User: The target is a DUF4240 domain-containing protein from Tateyamaria.

Target sequence: MRNLPAPKFWSLINSIEGSGWNDRSTDLSPLINRLQSCDDNTIFGFEEALTAKLYAIDTYAHYRKLIWQPGSADPFLYKRLAIVAQGQAFYERFAARPFWTRRWPTDWLEGLLYVASDAYEGKHGTEMDFSPTLPKESFSNLDGWSNRNRKQ

Starting minibinder: MKLTKEELSALYTAVSAIMDELDIQIEIVEDKIAANPNGEDVEKLKELLRELQEKMRIVDGIARYLFDEYSKLDGGKFQKYKEQKAQKQQQ

Predicted starting complex, target first:
């Protein structure tokens, strides 16, 4: 099982330098370098955990707090990555009860999507051949996008 | 009258702005109640909070409708996942 313990995952996330809100103000190199120093199962475990964190907030309720336009699949993915980059406390508050956190229209962190594969390629010189158990694509968490009317 | 994708997107954006303003007002009222839970105005603040929450519920329903109507016209990943879920439930 490639489940990375939560303390280790967040310790790795905390290696990110800068704002964590967008690629221009964020330095992912310390995180990539730390992952390169880890065994392969840790790199895969990081990718699996990151994907699970993205999946958990892939819901309409979270989308509503991040994006003002409908159908913005890739921007939504990149903003969710920025939420993860804010660290455990911020992520868990947002995941449990989403709140307005609209910094700037381009506050999205695409680069975090690639850190595990970049670390693996830097370590081995070959592409990472690992598929997480959950999909990263926006709108994949069907329960979070259900059209069921609330009757409560 | 049938709305275009562009019109649905513009309406969703407008409704999103209204929801942002309502969220701010709700937070302010909640903070005032928490700061002085035995104050003379607390019952009026609670009444205002209920009114704001009801407005938010209504506007959120409108936003979801606009999102769903846009998605029907967009033909993107959201529609594909809905079709995949329906196929799984038939098995």
């Amino acid at each position: 099982m490639r489940n990375l313990p939560a303390p280790k995952f967040w310790s790795l996330i905390n290696s990110i330098e800068g704002s964590g809100w967008n690629d221009r103000s964020t330095d992912l190199s310390p995180l990539i370098n730390r992952l390169q120093s880890c065994d392969d199962n840790t790199i895969f475990g990081f990718e699996e955990a990151l994907t699970a964190k993205l999946y958990a907030i892939d819901t309409y309720a979270h989308y509503r707090k991040l994006i003002w336009q409908p159908g913005s699949a890739d921007p939504f993915l990149y903003k969710r990555l920025a939420i993860v980059a804010q660290g455990q406390a911020f992520y868990e508050r947002f995941a449990a009860r989403p709140f307005w956190t609209r910094r700037w229209p381009t506050d999205w962190l695409e680069g975090l999507l690639y850190v595990a594969s970049d670390a693996y390629e830097g370590k081995h010189g070959t592409e990472m051949d690992f598929s997480p158990t959950l999909p990263k694509e926006s709108f994949s968490n069907l329960d979070g996008w259900s059209n069921r009317n609330r009757k409560q | 009258m049938k709305l275009t994708k562009e019109e649905l997107s513009a309406l969703y954006t407008a409704v999103s702005a209204i929801m942002d303003e309502l969220d701010i007002q709700i937070e302010i009222v909640e903070d005032k109640i928490a700061a002085n839970p035995n104050g003379e105005d607390v019952e009026k603040l609670k009444e205002l909070l209920r009114e704001l929450q009801e407005k938010m519920r209504i506007v959120d329903g409108i936003a979801r409708y606009l999102f769903d109507e846009y998605s029907k016209l967009d033909g993107g990943k959201f529609q594909k996942y809905k079709e995949q879920k329906a196929q799984k439930q038939q098995q």

Advisor: Every structure here, and every gain, loss or tie, is computed rather than measured.

User: State whether Y12F+D20Y+F78Y is predicted to be favourable or unfavourable for binding.

Advisor: Strongly favourable in the prediction, so this becomes the reference. On binder helix 1, F12 keeps the tyrosine's contacts with target W68, Q69 and P70 and adds target R64. Binder Y20 gives up aspartate's hydrogen bond to target W68 and salt bridge to R102, but lies against both and W100, plausibly suiting these broad side chains. Binder D23 and E27 now pair with target R102. On helix 3, Y78 still meets target F139 and W145. No single change can take the credit.

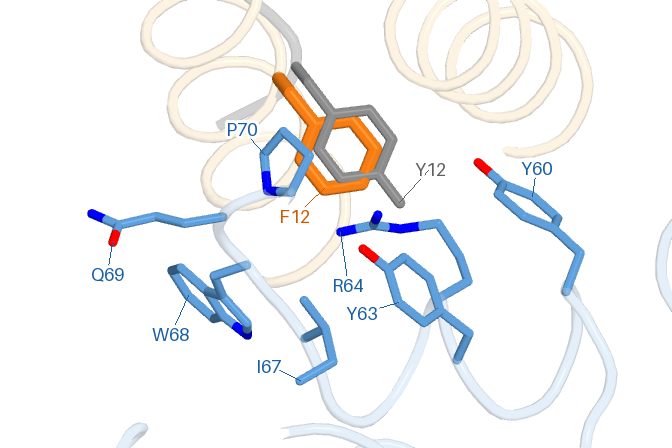
Y12F beside target R64, W68, Q69 and P70, with the old side chain gray, the new one orange and target residues blue. Only one of the repeated predictions is pictured each time, with dashes for its possible hydrogen bonds; the text follows the consensus of the predictions, so the two can differ.

User: Claim: M19W+D23Y+Y70V is a better predicted binder than the reference. Agree or disagree?

Advisor: Disagree; it is predicted to bind far worse. In the reference, binder M19 and D23 both touch target W100, D23 pairs with target R102, and binder Y70 rests on target P70. The variant has no reliable placement, so crowding near W100 and the lost charge are only possible causes.

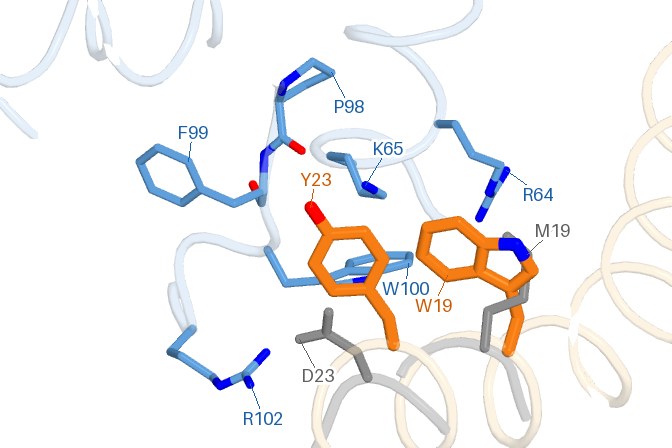
M19W+D23Y overlaid on the earlier pose, near target R64, W100 and R102.

User: Is F12V+R64I expected to gain affinity?

Advisor: No, predicted affinity drops sharply. Binder R64, on helix 2, ordinarily touches target Y60 and N147 and hydrogen-bonds to the target's W145 backbone. Short, branched replacements may lack the reach of this arginine and of binder F12, though the variant's pose is too uncertain to tell.

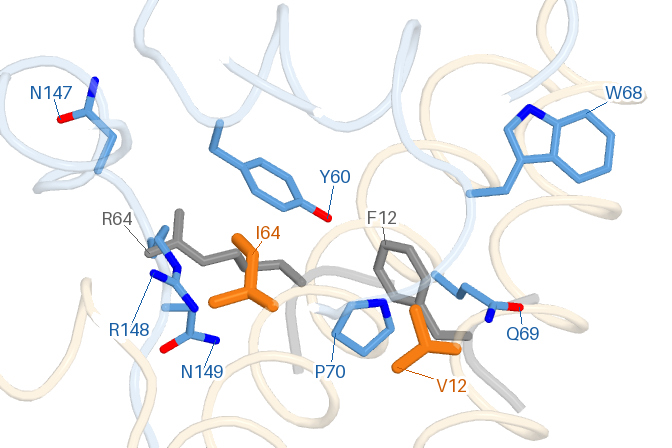
F12V+R64I near target Y60, W68, P70 and N147.

User: If we swap in Y20K+F67I, does the modelled binder hold on any differently?

Advisor: Yes, its predicted hold is much weaker, with no dependable pose. Binder F67 normally sits among target Y60, Y63, F139 and W145, an aromatic cluster that isoleucine may fit poorly. Lysine at binder position 20 would also bring positive charge near target R102.

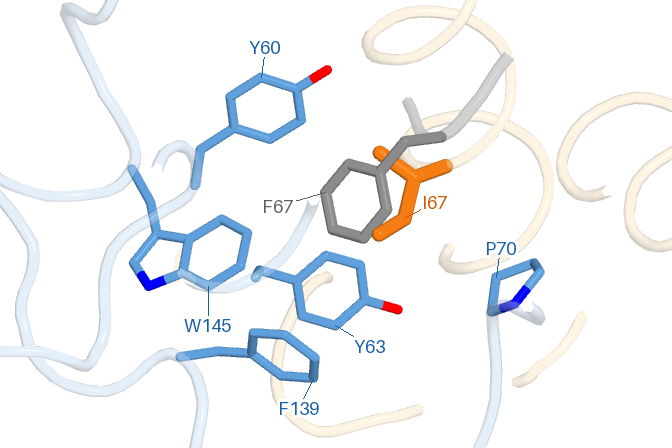
F67I among target Y60, Y63, F139 and W145.

User: Is S9Y+F67L favourable or unfavourable in the prediction?

Advisor: Very unfavourable for predicted binding. Binder Y9 adds target Q69 to serine's contact with P70, but binder L67 keeps only target Y60 and Y63, losing F139 and W145. Binder T13 also loses its hydrogen bond to the target's W68 backbone. Leucine may be a poor substitute for the flat ring.

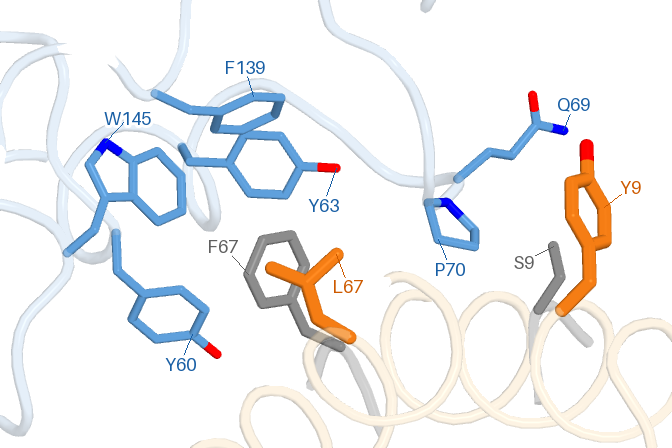
S9Y+F67L near target Y60, Y63, Q69 and P70.

User: Claim: E27K+R64H+F67Y should bind better than the reference. Agree?

Advisor: Disagree; computed binding is far worse. E27K reverses a charge that pairs with target R102, R64H shortens the side chain reaching target N147, and F67Y adds a hydroxyl within the aromatic cluster. Without a trustworthy pose, any could be responsible.

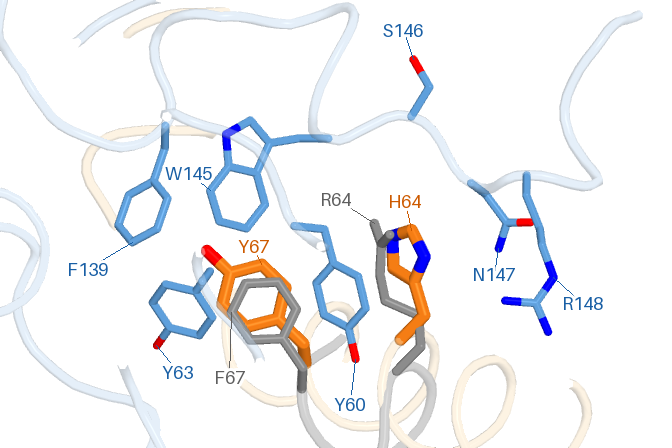
R64H+F67Y near target Y60, Y63, W145 and N147.

User: Does Y20F+R64H raise predicted affinity?

Advisor: No, predicted affinity falls. Binder H64 keeps arginine's hydrogen bonds and lies against target Y60, W145, S146 and N147. Binder F20 retains target W68 and W100 but loses R102, while binder D23 switches from target R102 to K65. That rearrangement may contribute, but neither change is tested alone.

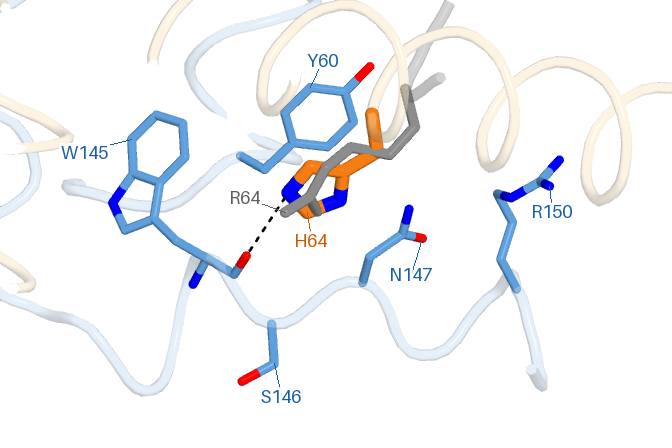
R64H beside target Y60, W145, S146 and N147.

User: With S16L+Y20Q+R64M, is the expected hold any different?

Advisor: Not really; it is predicted to be about the same, and the reference stays. Binder L16 trades serine's hydrogen bond to target R64 for packing, and binder Q20 still touches target W68 and W100. Binder M64 keeps only target Y60, and both salt bridges to target R102 disappear. Those polar contacts seem dispensable here, perhaps offset by leucine's packing.

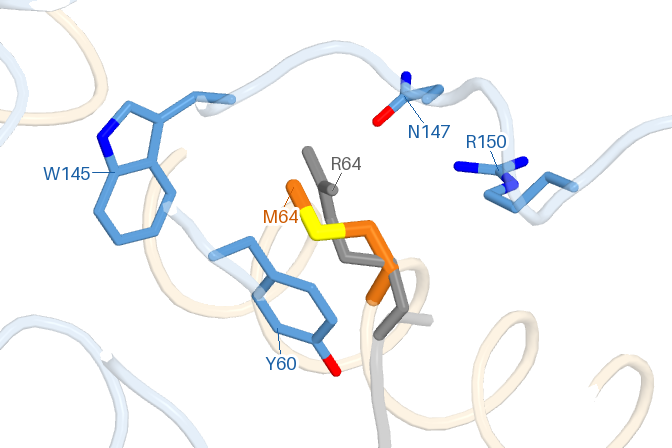
R64M near target Y60, W145 and N147.

User: Favourable or unfavourable for predicted binding: Y20E+A63V+R64T?

Advisor: Strongly unfavourable, by the prediction, and no clear pose emerges. The variant removes the binder's ring beside target W68 and W100, shortens binder R64, and enlarges binder A63, which only grazes target Y60 and R64. Valine and threonine also suit helices poorly, which might unsettle helix 2.

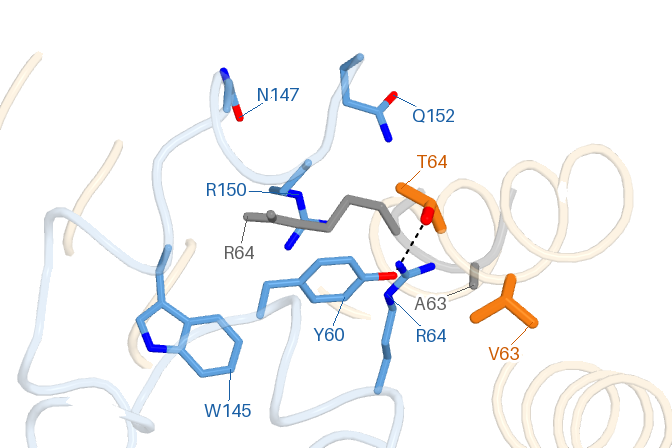
A63V+R64T near target Y60, R64 and W145.

User: Claim: S9W+A17N+Y81V improves on the reference's modelled binding. Agree?

Advisor: Disagree; it is predicted to bind worse. On helix 1, W9 adds target Q69 and N17 settles against target W68. On helix 3, however, V81 keeps only target F139, losing tyrosine's hydrogen bond to target E137 and contacts with S140 and L142. That lost coverage may outweigh the additions.

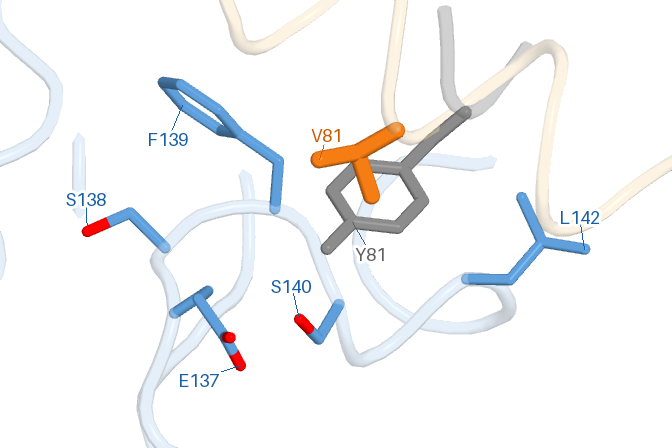
Y81V beside target E137, F139, S140 and L142.

User: Is F12W+R64W+Y70M a predicted affinity gain?

Advisor: No, it lowers computed affinity. Binder W12 leaves target Q69 but reaches Y60 and Y63 and hydrogen-bonds to the I67 backbone. Binder W64 lies against target W145 without arginine's hydrogen bond, and binder M70 still touches target P70. Binder S9 loses target P70 and the salt bridges to target R102 vanish, so the larger rings may shift the binder.

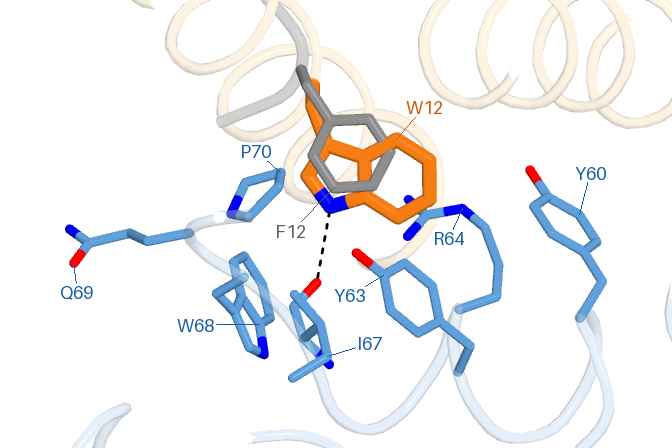
F12W among target Y60, Y63, I67, W68 and P70.

User: Would F12L+T13W+A63V alter the modelled hold?

Advisor: Yes, the predicted hold weakens greatly, leaving the placement unresolved. The binder loses its ring against target W68, Q69 and P70, along with the threonine that hydrogen-bonds to the W68 backbone. Valine again adds bulk near target Y60. Their effects cannot be separated.

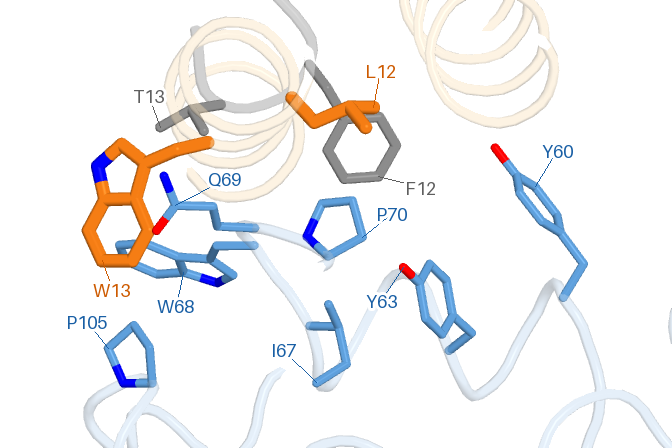
F12L+T13W near target W68, Q69 and P70.

User: State whether D74E+K85A looks favourable or unfavourable.

Advisor: Favourable for predicted binding, and it becomes the reference. Binder position 74, on helix 2, has no stable target contact with either acid. On helix 3, K85 touches target L142 and pairs with target D143, whereas A85 merely brushes L142. The contacts do not explain the gain.

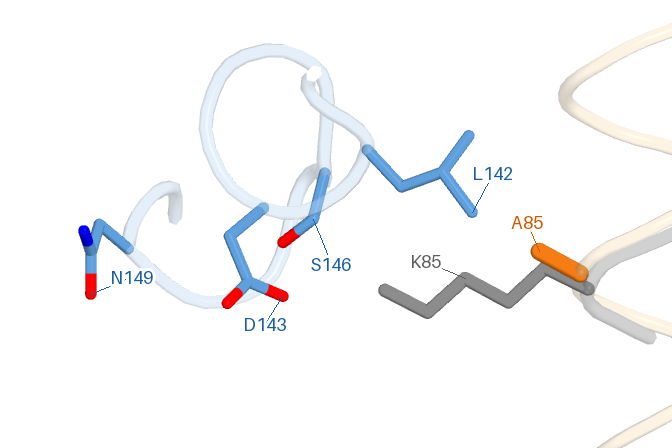
K85A near target L142 and D143.

User: Claim: S16I+D60Q+R64Q is expected to beat this reference. Agree?

Advisor: Disagree; predicted binding is much worse, with no credible pose. In the reference, binder S16 hydrogen-bonds to target R64, binder D60 lightly touches it, and binder R64 hydrogen-bonds to target W145 and N147. Replacing that serine and arginine is tolerated in S16L+Y20Q+R64M, so side-chain shape may matter more than those bonds.

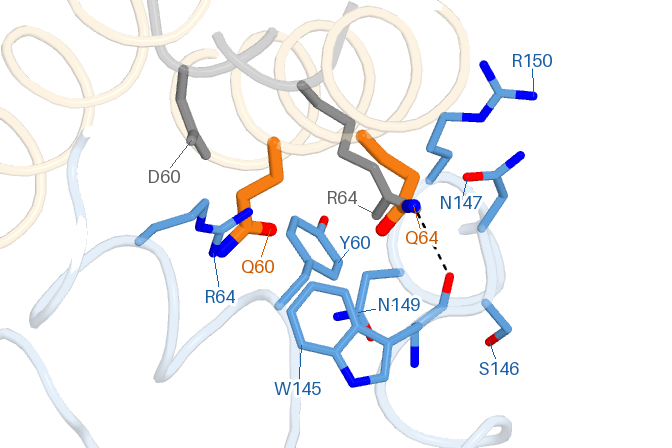
D60Q+R64Q near target Y60, R64, W145 and N147.

User: Does M19V+Y70S+Y81R gain affinity in the prediction?

Advisor: No, predicted affinity is far lower. Binder V19 hardly reaches target R64 and W100, where methionine packs, and binder S70 keeps target P70 but loses G71. Binder R81 forms a salt bridge with target E137 and a hydrogen bond with S140, but leaves L142. These polar contacts apparently cannot compensate for reduced packing.

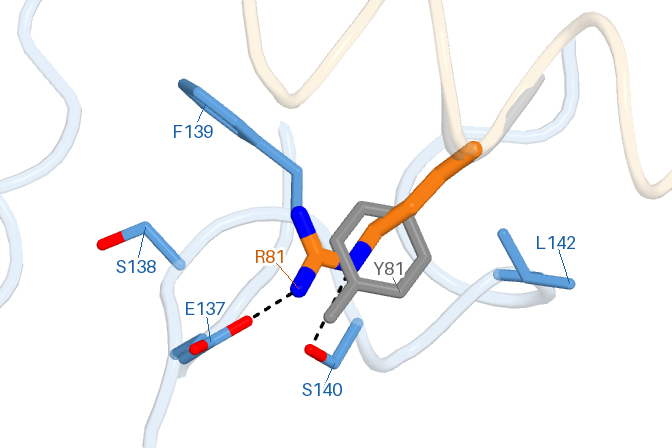
Y81R beside target E137, F139, S140 and L142.

User: If we swap in L3F+L48K, does the computed hold differ?

Advisor: Not really; predicted binding is about equal, so the reference stands. Binder position 3 lies in a loop and 48 on helix 2. Neither has a lasting target contact before or after, which probably explains the tie.

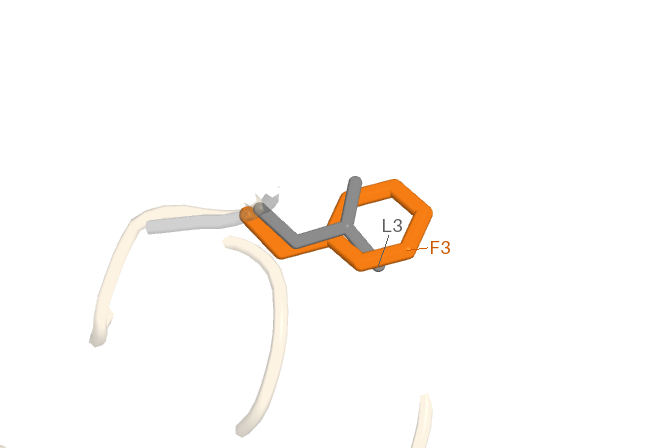
L3F, with no target residue close enough to draw.

User: Is F67M+K77R favourable or unfavourable for modelled binding?

Advisor: Unfavourable, as predicted. Binder M67 keeps target Y60, Y63 and W145 and adds P70 and F139, while binder R77 gains a salt bridge to target D74. Meanwhile, binder M19 loses target W100, and binder Y20 and D23 lose target R102. Flexible methionine may anchor the binder less well than a ring, though this is not isolated.

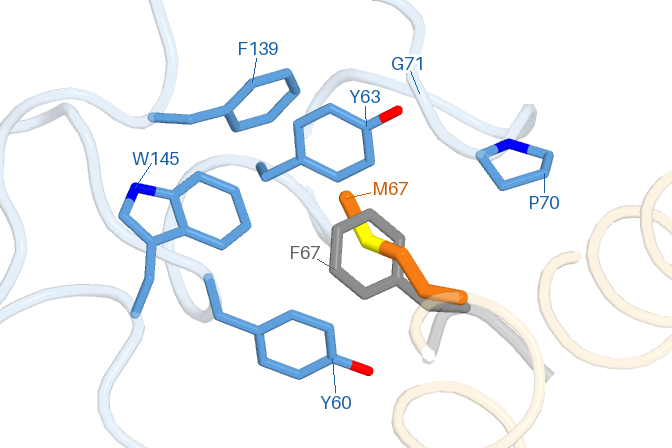
F67M among target Y60, Y63, P70, F139 and W145.

User: Claim: A63V+K77L+Y78R is the better predicted binder. Agree?

Advisor: Disagree; it is expected to bind far worse, and its pose is uncertain. Binder K77 only skims target A73 and F139, but binder Y78 rests on target F139 and W145, a nonpolar surface that may suit arginine poorly. A63V is again a possible contributor.

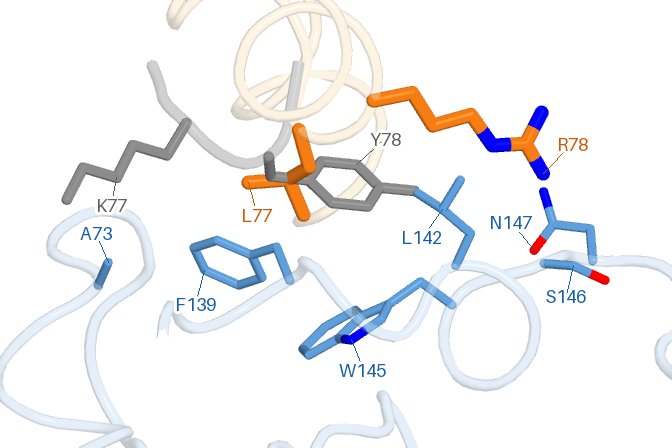
K77L+Y78R overlaid on the earlier pose, near target A73, F139 and W145.

User: Which design is best overall, and what does this target want?

Advisor: The best carries Y12F+D20Y+F78Y and D74E+K85A. It has a confidently modelled interface and is predicted to bind far better than the start.

Final sequence: MKLTKEELSALFTAVSAIMYELDIQIEIVEDKIAANPNGEDVEKLKELLRELQEKMRIVDGIARYLFDEYSKLEGGKYQKYKEQAAQKQQQ

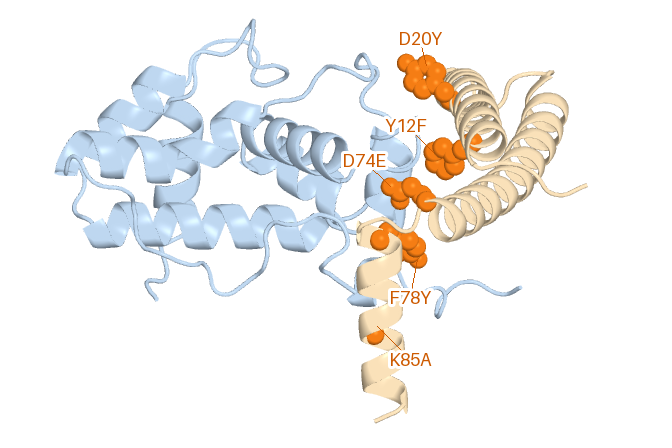
The final complex, with the target pale blue, the binder pale orange and side chains that differ from the start as orange spheres.

The predictions favour aromatic packing from all three binder helices. Helix 1 places F12 against target W68, Q69 and P70, with M19 and Y20 at target W100. Helix 2 places F67 among target Y60, Y63 and W145, and Y70 on target P70. Helix 3 places Y78 on target F139 and W145, and Y81 across target E137, F139, S140 and L142.

Binder T13 hydrogen-bonds to the target's W68 backbone, binder R64 reaches target Y60, W145 and N147, and acidic binder D23 and E27 complement target R102. There is some latitude: L16, Q20 and M64 together are tolerated, even without those salt bridges.

The predictions argue against replacing binder F12, F67 or Y81, enlarging A63, or putting short, branched residues at binder positions 19 and 64. Every step combines changes, so these preferences remain inferences.